Target: carboxymuconolactone decarboxylase family protein from Methanonatronarchaeum

Target sequence: MSLSEKEKELVAIGASIGSNCVPCIKHHVKKARELGLQTEKIERAIKISKRIKQVSNGKVSEAALEQLKKDER

Starting minibinder: SAEDEIEEIVEDIAEVVFETGPGVGNIEEKATALLVAATLVLIDRFGDDDTEDKLFDAFPELLAGPVDDLDEFAKELAEAIAKAFSS

All structures here are computed models of the binder with its target, so every outcome is a prediction rather than a measurement.

## Design 1

What do the binder mutations T20L, P60T and S87N do? P60 in helix 3 grazes target V55 and K59, while T20 in helix 1 and the terminal S87 make no lasting contact.

Prediction: The design ranks about level with the start, which remains the template for further mutations. L20 only brushes target A12 and A15, and neither T60 nor N87 engages the target.

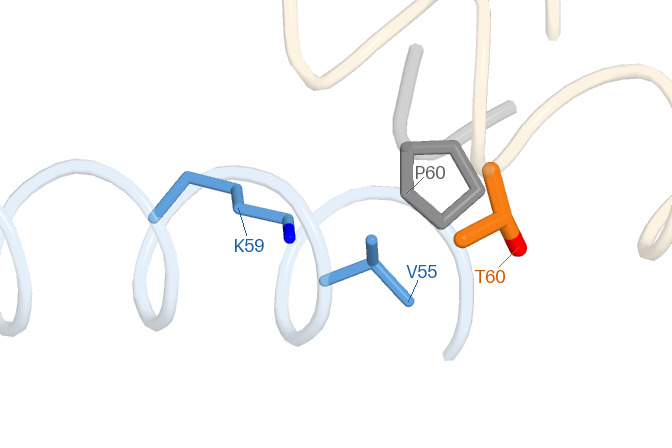
Binder mutation P60T, with the old side chain in gray, the new one in orange, and target V55 and K59 in blue. Throughout, dashed lines are the polar contacts of just the one model drawn; a bond that most other predictions lack is treated as absent in the text.

## Design 2

How do E11N, V16E and V36I fare? In helix 1, E11 is off the interface and V16 touches target V11. V36 in helix 2 sits against target G14, S49 and I52.

Prediction: These mutations are predicted to improve binding, and the design becomes the template. Both interface positions keep their partners, with E16 adding target L3 and K8, and I36 adding target K53. N11 makes no contact. Longer side chains may cover more surface, though no single mutation can be credited.

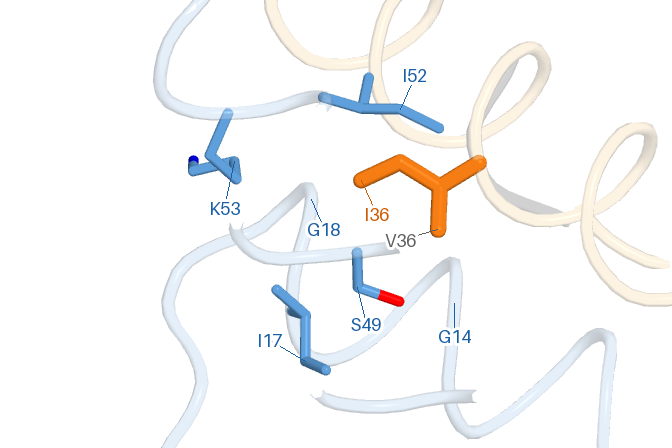
V36I beside target G14, S49, I52 and K53.

## Design 3

What follows from T32F, L40I and F56I? In helix 2, T32 skims target G18, K53 and S56, and L40 lies against target L10, A45 and I48. F56 in helix 3 meets target I48, R51 and I52.

Prediction: The design ranks higher and is the new template. F32 rests on target G18, I52, K53 and S56, I40 keeps the same partners, and I56 gives up target I48. The aromatic ring plausibly fills space beside the target glycine that threonine leaves open, but the other mutations may contribute.

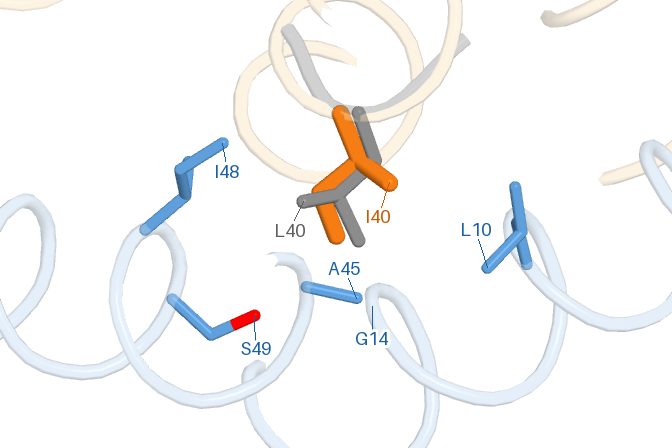
L40I among target L10, A45 and I48.

## Design 4

What happens with I13W, D44Y and E52D? I13 in helix 1 touches target L3 and V11. D44 in helix 2 contacts target L10 and pairs with K41, close to the like-charged E7. E52 in helix 3 forms salt bridges with target R44, K47 and R51.

Prediction: The combination ranks far lower and is discarded. No reliable complex emerges, so there are no new contacts to interpret. Two bulky rings may crowd the interface, and the shorter aspartate may miss its partners.

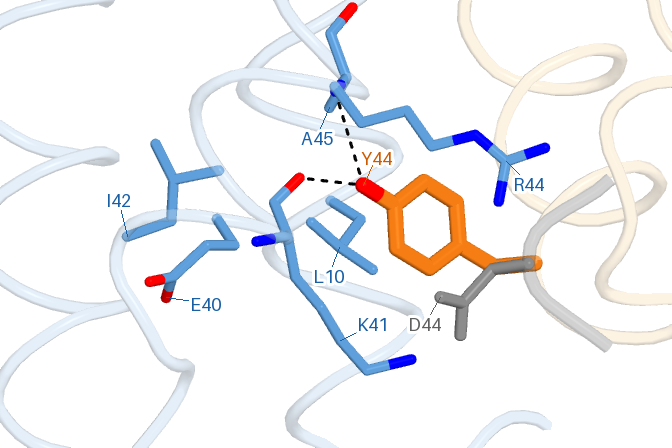
D44Y with target L10, K41, R44 and A45.

## Design 5

How does the template respond to P22I, I36H and R45N? Loop residue P22 touches target A15, S16 and C24, and I36 contacts target G14, S49 and I52. R45 in helix 2 forms a salt bridge with target E7.

Prediction: The set is predicted to impair binding severely, so the template stays. I22 trades target S16 for A12, H36 hydrogen-bonds to target S49, and N45 hydrogen-bonds to target E7. Burying a polar histidine and losing a charge pair may cost more than these bonds return.

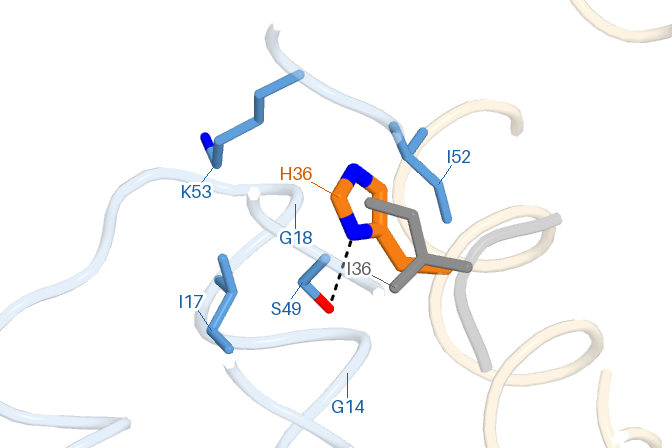
I36H near target G14, G18, S49, I52 and K53.

## Design 6

What is the effect of E16V and P60Q? E16 lies along target L3, K8 and V11, and P60 now rests against target V55 and K59.

Prediction: The ranking hardly moves, and the template is kept. V16 touches only target V11, while Q60 hydrogen-bonds to target K59. Glutamate therefore seems dispensable at binder position 16, unless the two mutations offset each other.

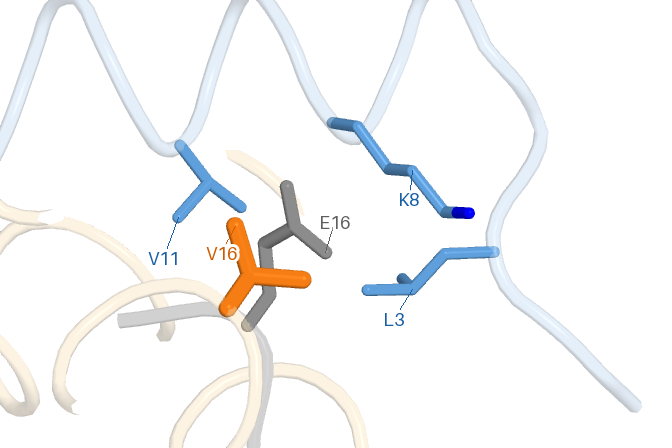
E16V beside target L3, K8 and V11.

## Design 7

Where do I43L, F59Y and P60E leave the design? I43 in helix 2 contacts target I48. In helix 3, F59 meets target I52, and P60 meets target V55 and K59.

Prediction: Predicted binding is essentially unchanged, and none is adopted. L43 still contacts target I48, whereas Y59 and E60 only graze the old partners. Close packing at this end of helix 3 appears to matter little.

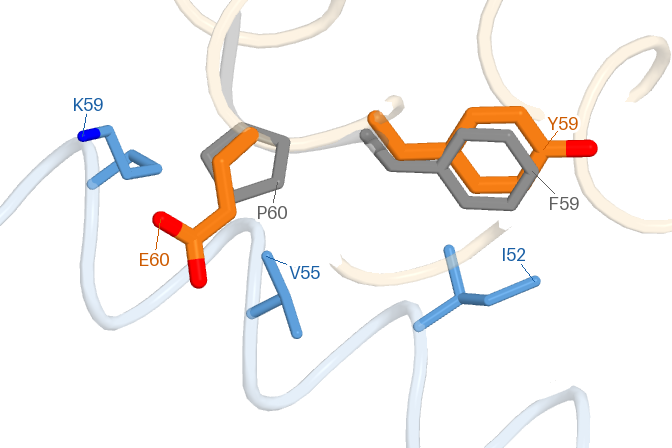
P60E and F59Y near target I52, V55 and K59.

## Design 8

What comes of D12E, I43V and D48Y? D12 in helix 1 brushes target M1, S2 and L3, and I43 touches target I48. Loop residue D48 hydrogen-bonds through its backbone to target R44.

Prediction: This design ranks lower and is set aside. E12 settles against target S2 and L3, and V43 retains target I48. Y48 makes no lasting contact, and binder D49 and E52 both lose their salt bridges to target R44. Disruption around that arginine is a likely cause.

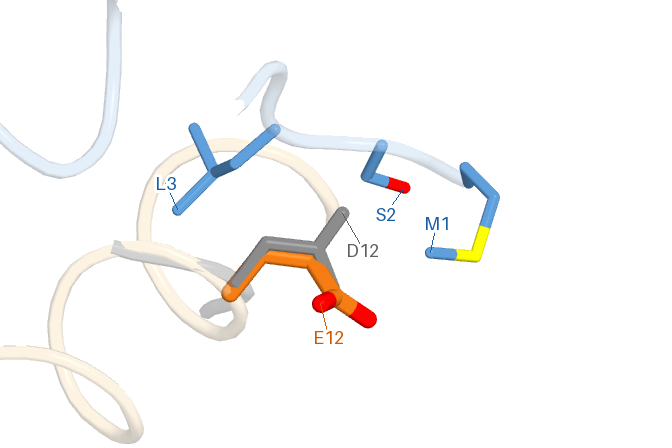
D12E alongside target M1, S2 and L3.

## Design 9

Do P60T, E61D and A78T shift the ranking? P60 contacts target V55 and K59, while E61 in helix 3 and A78 in helix 4 have no stable target partner.

Prediction: The design ranks about the same, leaving the template in place. T60 keeps target K59, and D61 and T78 remain off the interface, which probably explains the indifference.

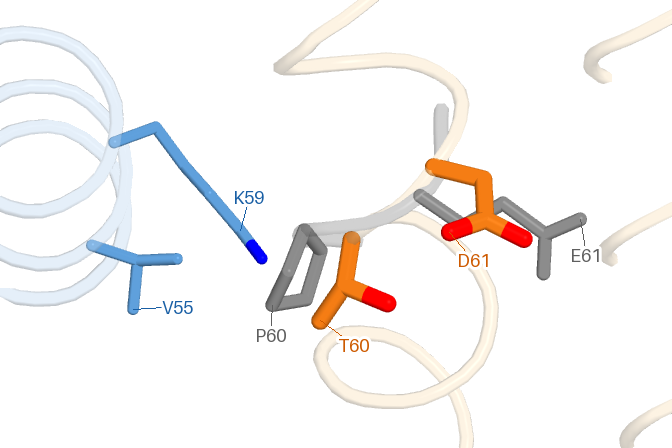
P60T and E61D with target V55 and K59.

## Design 10

How do D12P, E52D and I56V affect the design? D12 lightly touches the target's N-terminus, E52 bridges target R44, K47 and R51, and I56 lies against target R51 and I52.

Prediction: It ranks far below the template and is dropped. D52 pairs only with target R44, V56 exchanges target I52 for V55, and P12 remains marginal. Aspartate, one carbon shorter, seems unable to span the basic cluster. Proline, which lacks a backbone hydrogen-bond donor, may also distort helix 1.

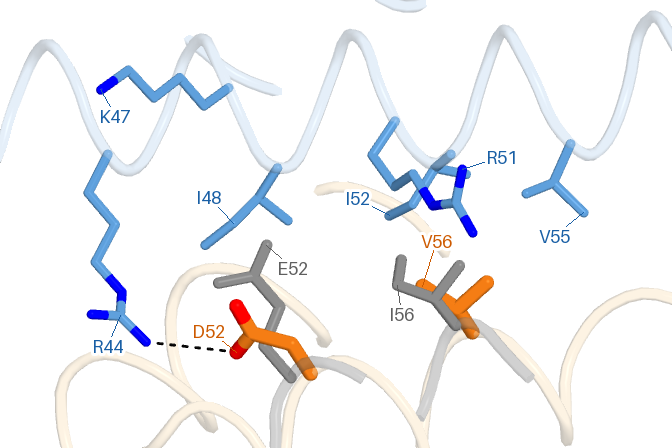
E52D and I56V facing target R44, K47, R51, I52 and V55.

## Design 11

What if D44Q and R45N neutralize two neighboring charges in helix 2? D44 pairs with target K41 but sits near the acidic target E7, which is the partner of binder R45.

Prediction: The pair is predicted to impair binding and is not kept. Q44 hydrogen-bonds to the backbone of target K41, and N45 to target E7. Losing two salt bridges apparently outweighs relieving the repulsion.

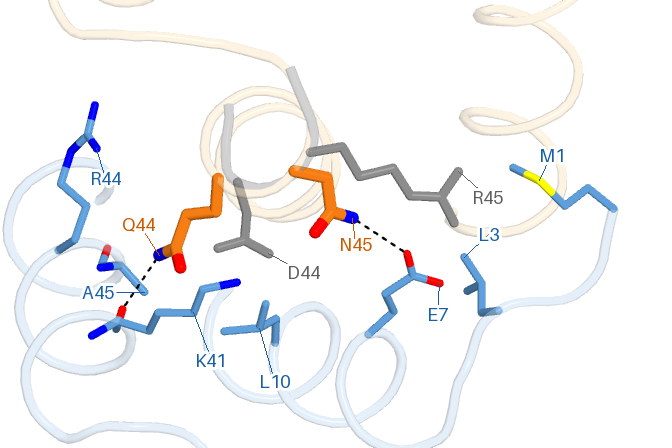
D44Q and R45N near target E7, K41 and R44.

## Design 12

What do T20L and G21M do? Neither T20, at the end of helix 1, nor G21, in the following loop, holds a contact with the target.

Prediction: Ranking higher, this design takes over as the template. L20 lies against target V11 and A12, while M21 has no stable partner. Added hydrophobic contact is a plausible reason. However, T20L also appears in Design 1 with only light contact and no overall gain, so any benefit may depend on M21 or other differences between the designs.

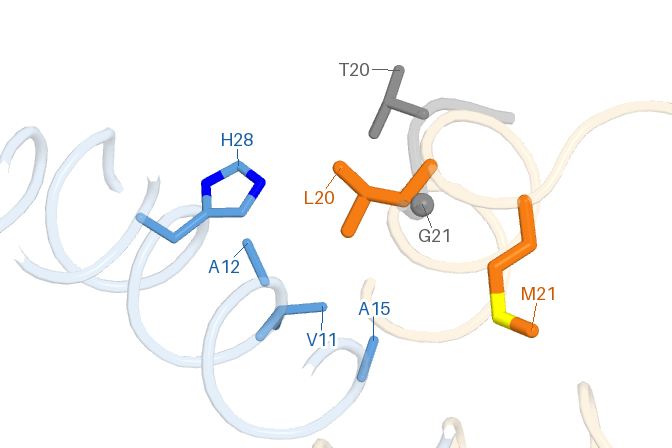
T20L and G21M beside target V11, A12, A15 and H28.

## Design 13

How do D12E, V17S and F32T compare with the template? In helix 1, D12 now touches target L3 and V17 skims target V11. F32 covers target G18, I52, K53 and S56.

Prediction: These mutations are predicted to impair binding greatly, and the template stands. T32 loses all of the ring's contacts, whereas E12 keeps target L3 and S17 stays peripheral. The missing ring is the likeliest cause, in line with Design 3, although neither design isolates it.

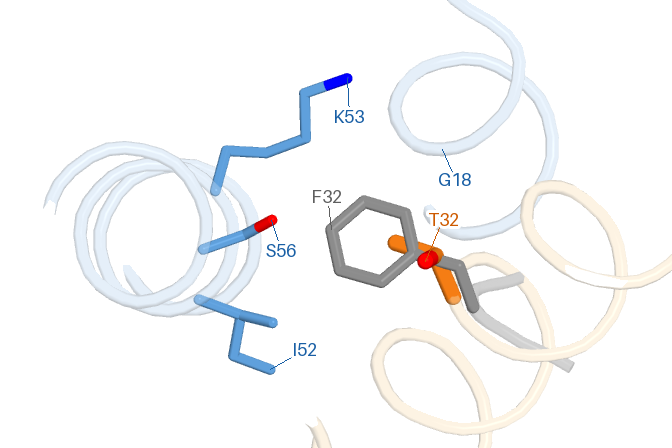
F32T opposite target G18, I52, K53 and S56.

## Design 14

What results from P60T and A64V in helix 3? P60 rests on target V55 and K59, and A64 just reaches target K59.

Prediction: There is no clear change in rank, so the template carries on. T60 and V64 both contact target K59, again suggesting a tolerant edge of the interface.

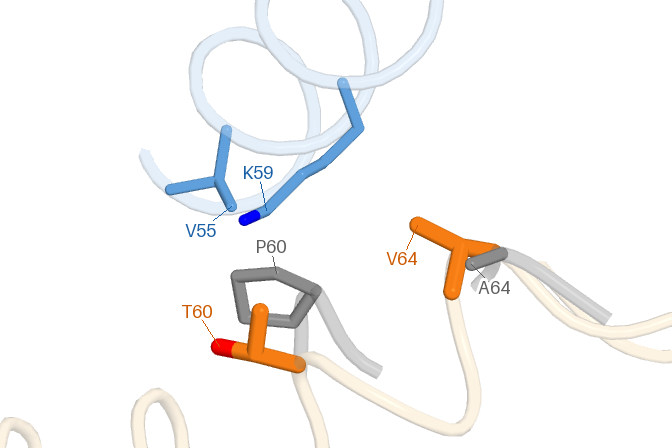
P60T and A64V next to target V55 and K59.

## Design 15

Where do I36T, D49W and A64Y place the design? I36 sits against target G14, S49 and I52. In helix 3, D49 forms a salt bridge with target R44, and A64 brushes target K59.

Prediction: It ranks much lower, and the mutations are left behind. T36 keeps the same neighbors, W49 leans on target R44 without a charge pair, and Y64 hydrogen-bonds to target K59. The lost salt bridge, or a smaller and more polar side chain at position 36, could account for the drop.

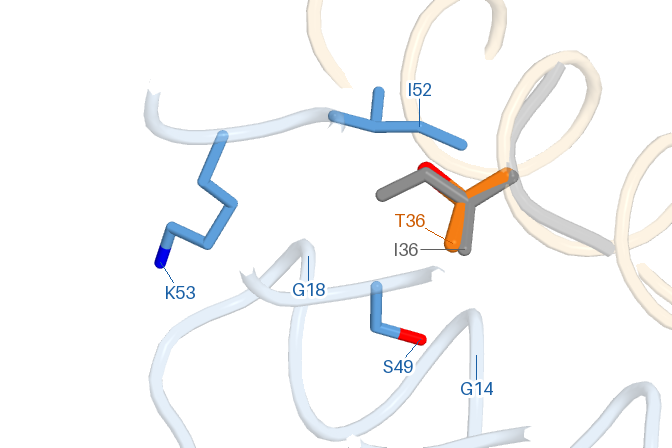
I36T among target G14, S49 and I52.

## Design 16

What is the outcome of F32H, A37Y and E52A? F32 covers target G18, I52, K53 and S56, A37 in helix 2 touches target V11, and E52 bridges target R44, K47 and R51.

Prediction: The trio is predicted to impair binding sharply and is not adopted. The binder has no dependable placement, so explanations are tentative. Tyrosine may not fit where alanine sits, histidine is more polar than phenylalanine, and A52 cannot form salt bridges.

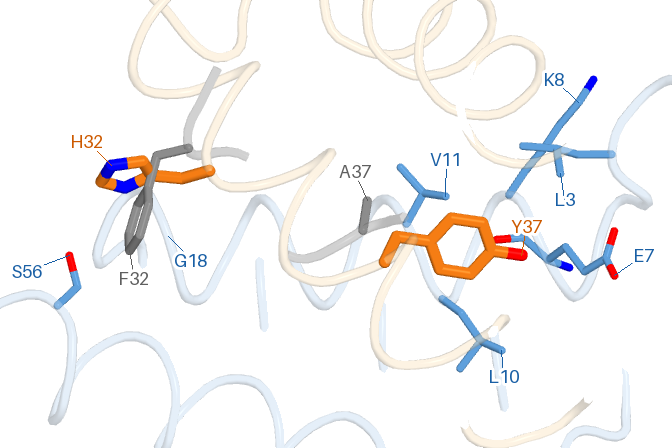
F32H and A37Y with target L10, V11, G18 and S56.

## What the predictions favor

The best design is Design 12, which ranks far higher than the start and has a confidently modelled interface. It carries E11N, V16E, T20L, G21M, T32F, V36I, L40I and F56I.

Final sequence: SAEDEIEEIVNDIAEEVFELMPGVGNIEEKAFALLIAATIVLIDRFGDDDTEDKLIDAFPELLAGPVDDLDEFAKELAEAIAKAFSS

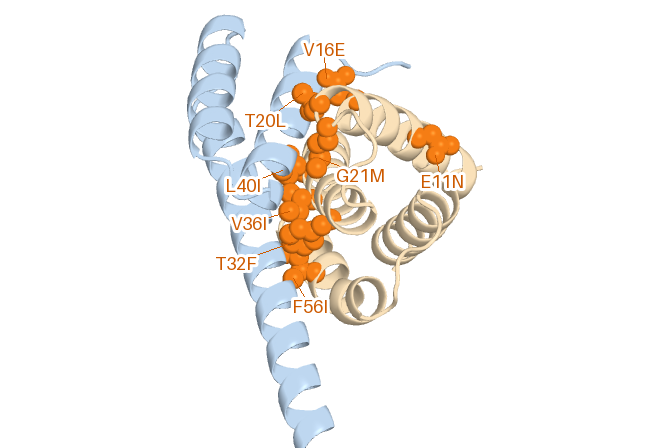
The final complex, with the target in pale blue, the binder in pale orange and the mutated side chains as orange spheres.

The predictions favor a hydrophobic center on binder helix 2: an aromatic F32 over target G18 and I52, an aliphatic I36 against target G14, S49 and I52, and I40 against target L10, A45 and I48. Binder I13, L20 and the small A37 gather around target V11.

Around this center, they favor complementary charges with enough reach. Binder D44 pairs with target K41, and binder R45 with target E7. The acidic D49, E52 and D53 of helix 3 meet the target's R44, K47 and R51, with the longer glutamate preferred at position 52. Binder position 60 accepts several side chains with little effect.

Because the mutations come in groups, advice on single positions is an inference. The lower-ranking designs argue against polar residues at binder positions 32 and 36, bulky rings at 13, 37 and 44, proline within helix 1, and mutations that remove the salt bridges to target E7, K41 and R44.